Engineer: The target is stringent starvation protein A, and the binder is a nanobody, both numbered sequentially along the chains shown.

Target: MEKSFYHIVPCSRSARLIRKFRRHGIHFEVEAIPNSDNVRFLFPDLPVKQYHVVHLVFGEAGSPYIEDVHLAIIKVHE

Starting nanobody: QVQLQESGGGLVQAGGSLRVSCAASGRSSSDYTIAWFRQAPGKEREFLAAMLDGDTPVYGDSVRGRFTISRDYAKNSVDLQLDGLRPEDTAVYYCAAIDPDRGFLRAENYDYWGQGTQVTVSS

Computed backbone of the complex, before any changes:
């Protein structure tokens, strides 16, 4: 899955969110956050209707996905 | 009440692979979040991976890309494939179960535990 944006949520919300996004046929992945009680829900570029479902669920736009901290370090040194 | 039993541990050389299995009985493994932890001597239990509701895997940072969690509905088990093993992966590997609506990253939240299976990786 090509990852485009993410939302950070508490682990305790994960099961309900997984069921909701599956009911809408929304592709996603879940990623653990080290030293935290939170996870990232990762999404590809979604069709407009599916993006609106995700936006409604979270009440906000997600954050752009950056695949690698190494890429951010390289950009700082340019 | 669910009962969990791990199997598949053993001795393997560095770079090798093992598959550990967590068989559930008494209840379906799909009624719970099933997770794998490990504990090396003198260390706290470390989260490795969880199988969330609807077969959604989650991986800890230290094992991402090397370990793969999967569910076998026929065997009522949640398995962990351990690839690219290193001596620092030597530990007792535990499976655990918790209700789906609870936090799953902390070992102290888990209600049900297996007995553990030893994985030893030699240089």
């Amino acid at each position: 899955m090509e990852k485009s944006f993410y939302h950070i949520v508490p682990c305790s919300r994960s099961a309900r969110l997984i069921r909701k996004f599956r009911r809408h046929g929304i592709h996603f992945e879940v990623e653990a956050i080290p030293n935290s009680d939170n996870v990232r829900f990762l999404f590809p570029d979604l069709p407009v209707k599916q993006y609106h479902v995700v936006h409604l669920v979270f009440g906000e736009a997600g954050s752009p996905y950056i695949e690698d901290v190494h890429l951010a370090i390289i950009k700082v040194h340019e | 009440q669910v009962q969990l039993q791990e199997s598949g541990g053993g001795l393997v050389q560095a770079g090798g692979s093992l598959r550990v299995s967590c068989a559930a009985s008494g209840r379906s493994s799909s009624d719970y979040t099933i997770a794998w932890f490990r504990q090396a001597p003198g260390k706290e239990r470390e989260f490795l991976a969880a199988m969330l509701d609807g077969d959604t895997p989650v991986y800890g940072d230290s094992v991402r890309g090397r370990f793969t969690i999967s569910r076998d509905y026929a065997k009522n088990s949640v398995d962990l494939q351990l690839d690219g093993l290193r001596p620092e992966d030597t530990a007792v590997y535990y499976c655990a179960a918790i209700d789906p609506d609870r936090g799953f990253l902390r070992a102290e939240n888990y209600d049900y535990w297996g007995q553990g299976t030893q994985v030893t990786v030699s240089s």

Where is the site?

Analyst: It spans a helical stretch of the target from C11 to R22, plus strands and loops between F28 and V39. Every structure and outcome here is a model's prediction, not an experimental measurement.

Engineer: How would binding shift if the binder took on G103P+R106G?

Analyst: It is predicted to weaken. In CDR3, proline stiffens the backbone at one position while glycine removes a positive side chain at another. Neither design has a reliable pose, so contacts cannot explain the loss. The starting sequence remains the working design.

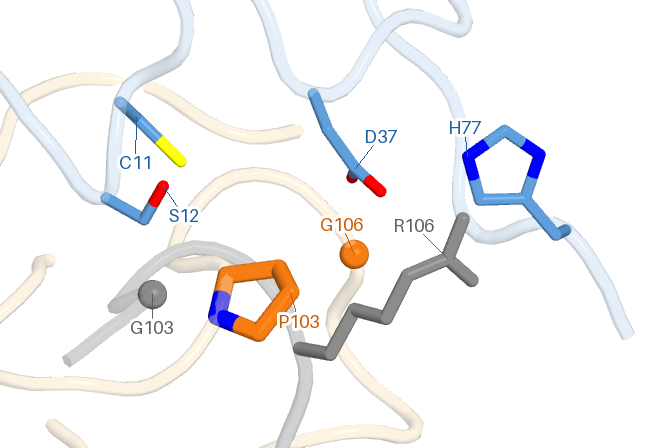
G103P+R106G, with old side chains in gray, new ones in orange, and target C11, S12, D37 and H77 in blue. In every panel, a dashed line is a polar contact in that particular model; a bond that most other predictions lack is treated as absent in the text.

Engineer: What verdict would you give G54K?

Analyst: Very favourable; predicted binding goes up sharply. This CDR2 lysine has no consistent target contact, so the contacts leave the gain unexplained. Replacing a flexible glycine may steady the loop. K54 joins the working design.

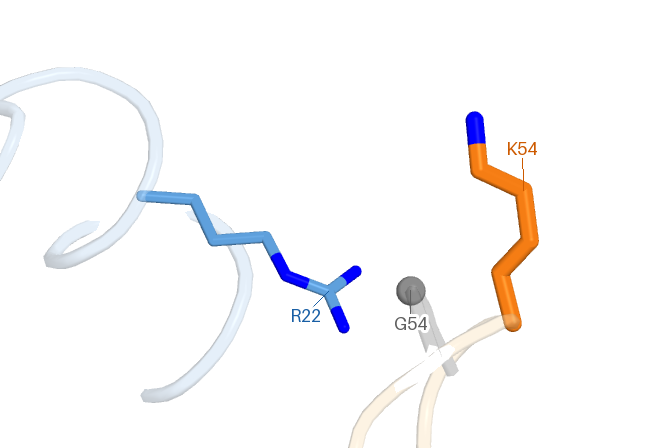
G54K, shown with target R22.

Engineer: Is the V58F variant a stronger binder than the working design?

Analyst: Yes, it is predicted to be stronger, and it is kept. The CDR2 valine rests against target V30, E31 and A32. Phenylalanine also reaches V39, probably filling this largely hydrophobic patch better. Elsewhere, binder D101 gains a salt bridge to target R16 and binder L105 meets target D37, while binder T56 and F104 lose target V30 and V39, respectively.

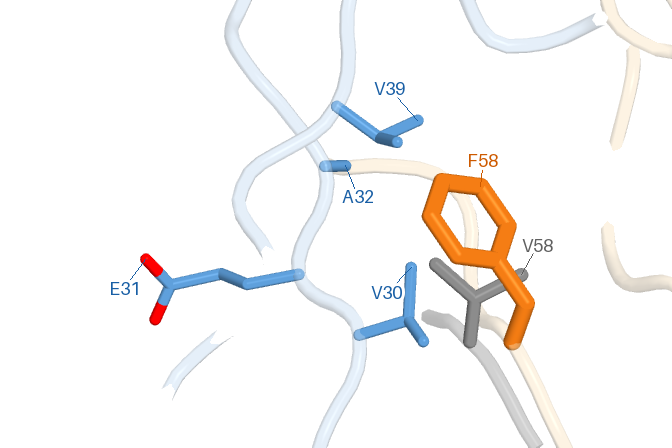
V58F, shown with target V30, E31, A32 and V39.

Engineer: Consider L52F. Does it raise, lower or preserve binding?

Analyst: It lowers predicted binding greatly. The CDR2 leucine sits against I18 on the target helix, and with phenylalanine the binder cannot be placed reliably. The rigid ring may be too bulky there, and L52 stays.

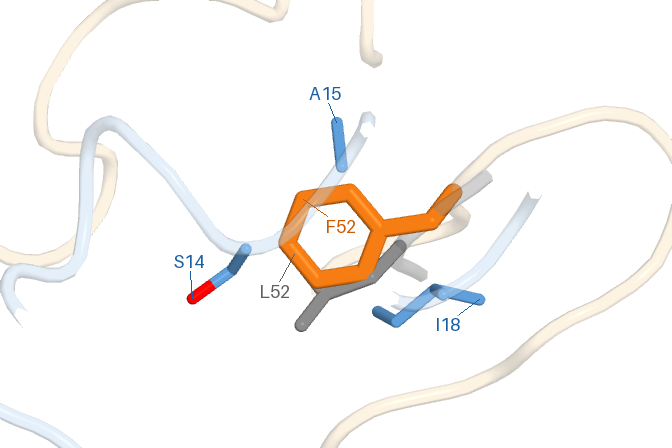
L52F, shown with target S14, A15 and I18.

Engineer: Would D55R be considered an affinity-maturing substitution?

Analyst: No, predicted affinity stays about flat. The CDR2 aspartate only grazes target R22. Arginine lies against that residue but brings two positive charges together, so packing and repulsion may cancel. The working design keeps D55.

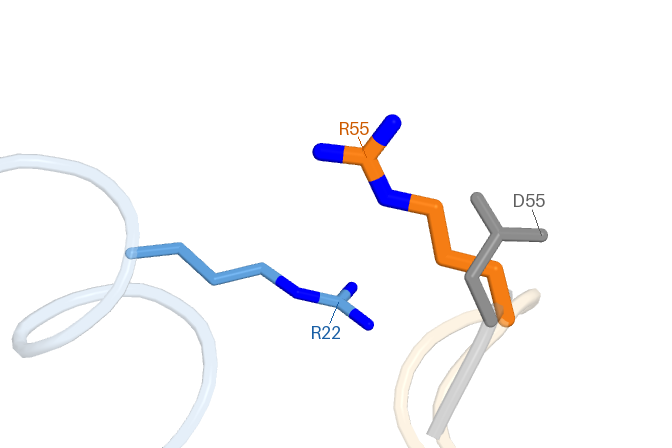
D55R, shown with target R22.

Engineer: How would binding shift with D101G?

Analyst: It is expected to weaken severely. This CDR3 aspartate lies against target R16 and forms a salt bridge with it, whereas the glycine variant has no dependable pose. Losing the charge pair, loosening the loop or both could be responsible. D101 stays.

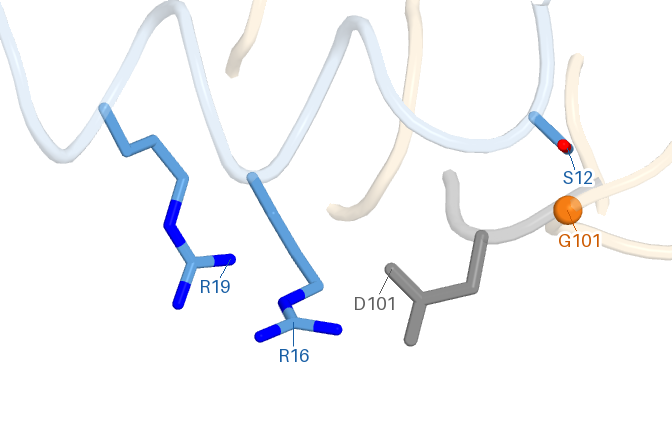
D101G, shown with target S12, R16 and R19.

Engineer: What is your verdict on G103L?

Analyst: Very unfavourable; computed binding falls steeply. The CDR3 glycine just brushes target C11 and S12, and with leucine the pose becomes uncertain. The loop may need glycine's small size or backbone freedom, which would also fit the earlier round containing proline. G103 stays.

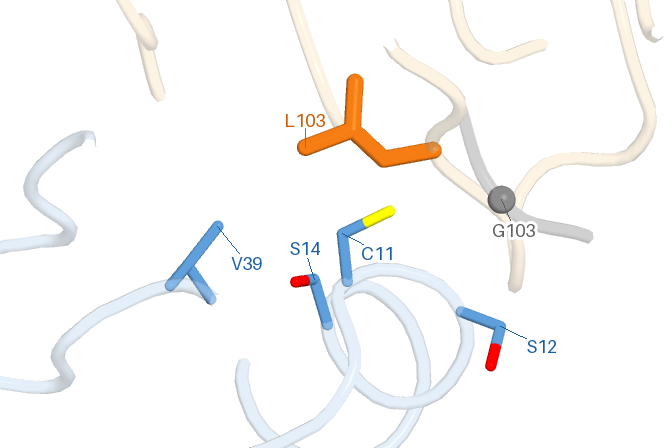
G103L laid onto the earlier design's pose, with target C11, S12, S14 and V39.

Engineer: Is the L105A variant a stronger binder than the working design?

Analyst: No, it is predicted to be much weaker. The CDR3 leucine touches both C11 on the target helix and D37 in a target loop. Alanine is probably too short to span them, and no convincing pose emerges. L105 is retained.

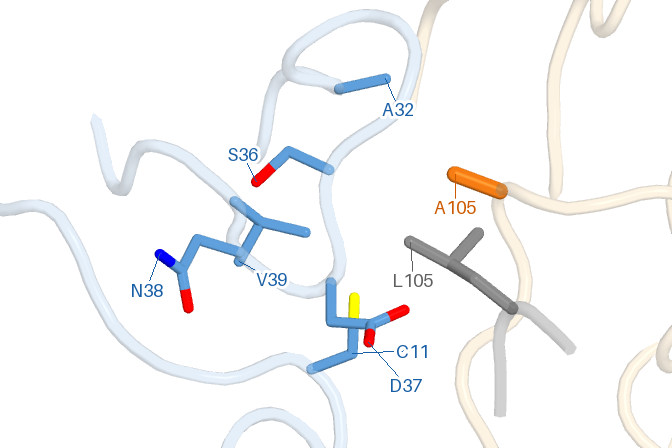
L105A, shown with target C11, A32, S36, D37, N38 and V39.

Engineer: Consider I34V+D53W. Does it raise, lower or preserve binding?

Analyst: It lowers modelled binding greatly, and neither substitution is kept. Binder I34, in CDR1, makes no lasting target contact. Binder D53, in CDR2, lies against target I18 and R19, forms salt bridges with R19 and R22, and has a backbone hydrogen bond to R22. The variant lacks a reliable pose. Tryptophan may crowd the helix, but an effect of I34V cannot be excluded.

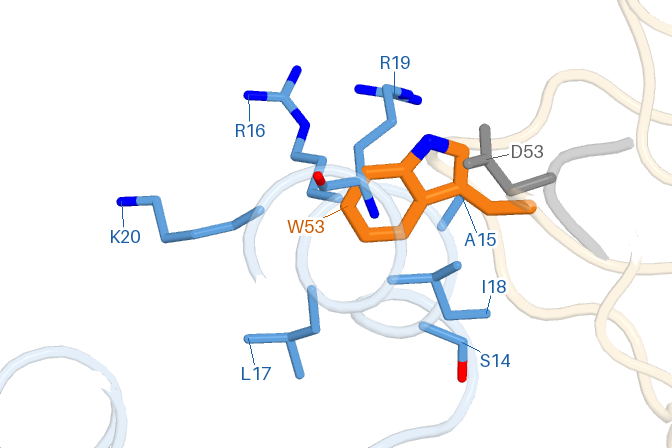
D53W laid onto the earlier design's pose, with target S14 through K20.

Engineer: Would T56L+F104M count as affinity maturation?

Analyst: No, it badly erodes predicted affinity. In CDR2, T56 touches target I18 and hydrogen bonds to R22; leucine keeps I18 and adds target F28 but lacks the hydroxyl for that bond. In CDR3, F104 rests on target C11, while methionine only skims C11 and S14. Binder D53 also loses its packing and salt bridge with target R19, though binder D55 gains a bridge to R22. Either substitution could be responsible, and both are dropped.

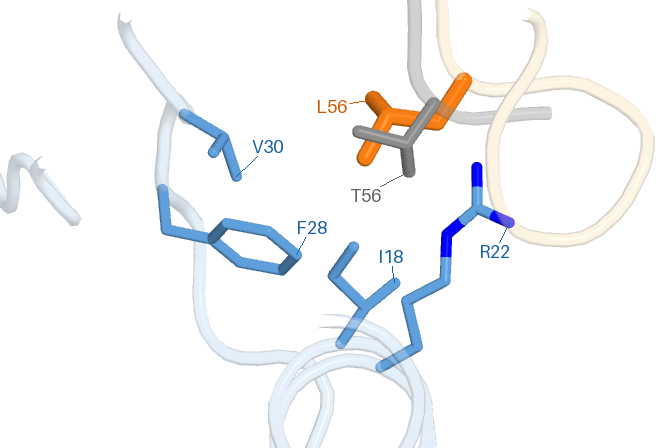
T56L, shown with target I18, R22, F28 and V30.

Engineer: How would binding shift if the binder took on F58L+L105R?

Analyst: It is predicted to weaken sharply, so the working design stands. Binder F58 covers target V30, E31, A32 and V39, and binder L105 spans target C11 and D37. Arginine might seem a natural partner for D37, yet the variant has no trustworthy pose. Disrupted hydrophobic packing at either position is a plausible cause.

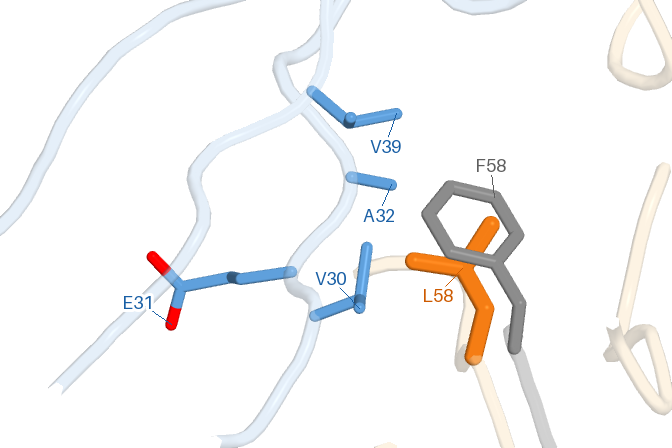
F58L, shown with target V30, E31, A32 and V39.

Engineer: What verdict would you give D53V+F104Y?

Analyst: Favourable; predicted binding goes up, and both enter the working design. Valine gives up aspartate's salt bridges to target R19 and R22 and the backbone hydrogen bond, but lies against A15 as well as I18 and R19. Tyrosine keeps target C11 and adds packing and a hydrogen bond with S14. Binder K54 now rests on target I18 and R22, and binder D101 loses its bridge to target R16. The new contacts seem to outweigh the lost ones, though neither substitution can be credited alone.

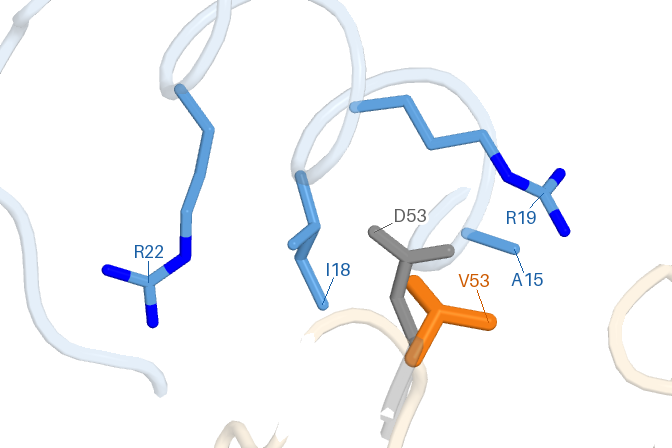
D53V, shown with target A15, I18, R19 and R22.

Engineer: Is the F58W+D101Y variant a stronger binder than the working design?

Analyst: No, it is computed to be far weaker, with no settled pose. Binder D101 now pairs with target R19, a salt bridge tyrosine cannot make. Tryptophan may also be too large for the target patch that F58 covers. The effects cannot be separated, and neither substitution is kept.

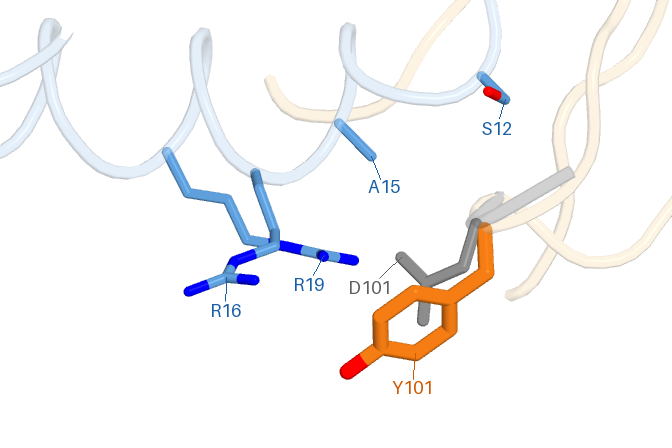
D101Y laid onto the earlier design's pose, with target S12, A15, R16 and R19.

Engineer: Consider D101Q. Does it raise, lower or preserve binding?

Analyst: It lowers predicted binding greatly. Neutral glutamine trades the salt bridge to target R19 for glancing contact with S12 and A15, and binder R106 stops packing against target D37. Together with the glycine result, this suggests that the negative charge matters. D101 stays.

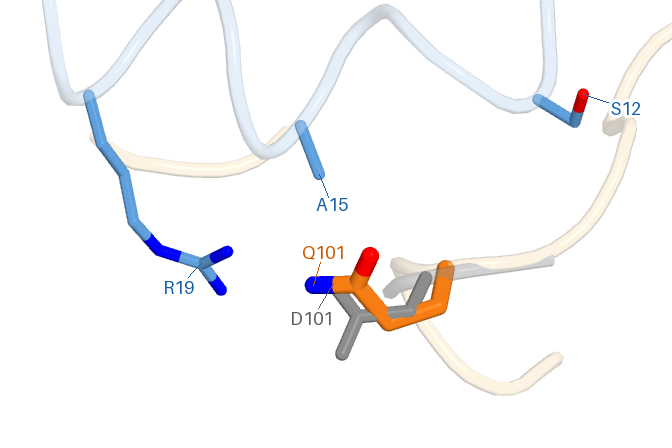
D101Q, shown with target S12, A15 and R19.

Engineer: Would F58I be considered affinity-maturing?

Analyst: No, expected affinity stays roughly level. Isoleucine touches target V30, E31, A32 and V39 just as phenylalanine does, so hydrophobic reach appears to matter more than an aromatic ring. The working design keeps F58.

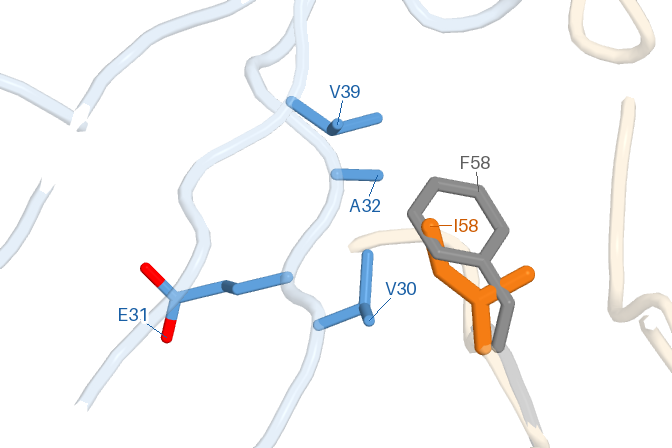
F58I, shown with target V30, E31, A32 and V39.

Engineer: How would binding shift with V53H+L105M?

Analyst: It is predicted to weaken greatly, and the pose moves. Histidine loses valine's hold on the target helix, only grazing A15 and R19, while methionine leaves target C11 and D37 for V30, E31 and A32. Binder L52 moves from target I18 to A15, binder K54 loses I18 and R22, and binder T56 gains packing and a hydrogen bond with target R19. Either substitution might drive the rearrangement, and both are dropped.

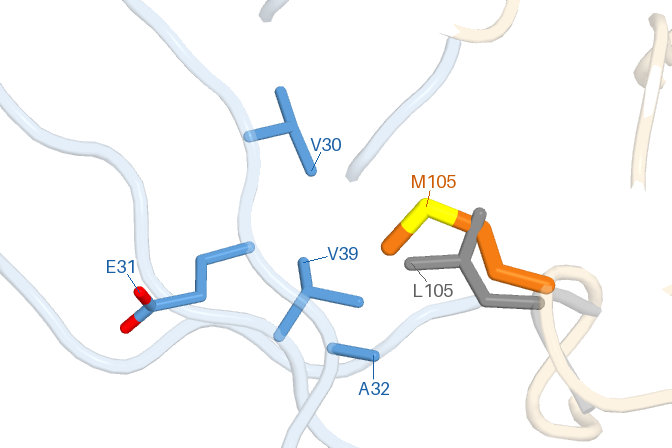
L105M, with the old binder laid onto the new pose beside target V30, E31, A32 and V39.

Engineer: Which design comes out best overall?

Analyst: The one carrying D53V+G54K+V58F+F104Y. It is predicted to bind far better than the start, with a confidently modelled interface.

Final nanobody: QVQLQESGGGLVQAGGSLRVSCAASGRSSSDYTIAWFRQAPGKEREFLAAMLVKDTPFYGDSVRGRFTISRDYAKNSVDLQLDGLRPEDTAVYYCAAIDPDRGYLRAENYDYWGQGTQVTVSS

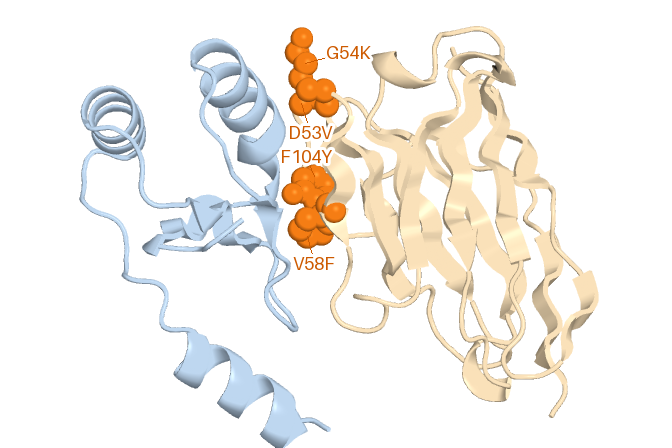
The whole final complex, with the target in pale blue, the binder in pale orange and side chains that differ from the start as orange spheres.

Engineer: So what does this target want from a binder?

Analyst: The predictions favor a CDR2 that gathers around target I18, using moderately sized hydrophobic side chains at 52 and 53, lysine at 54, and a threonine at 56 that hydrogen bonds to target R22. Binder position 58 needs a hydrophobic group that reaches target V39, with phenylalanine and isoleucine serving about equally. Framework D61 also touches target P34, though its importance is untested.

In CDR3, they favor aspartate at 101 facing target R19, glycine at 103, tyrosine at 104 against target C11 and S14, leucine at 105 spanning target C11 and D37, and arginine at 106 forming a salt bridge with that same D37. Binder V53 and Y104 are supported only as a pair.

They argue against a bulky ring at 52, removing the charge at 101, adding bulk at 103 and trimming 105 to alanine. Large rings at 53 and losing the hydroxyl at 56 also look risky, though that evidence comes only from paired substitutions.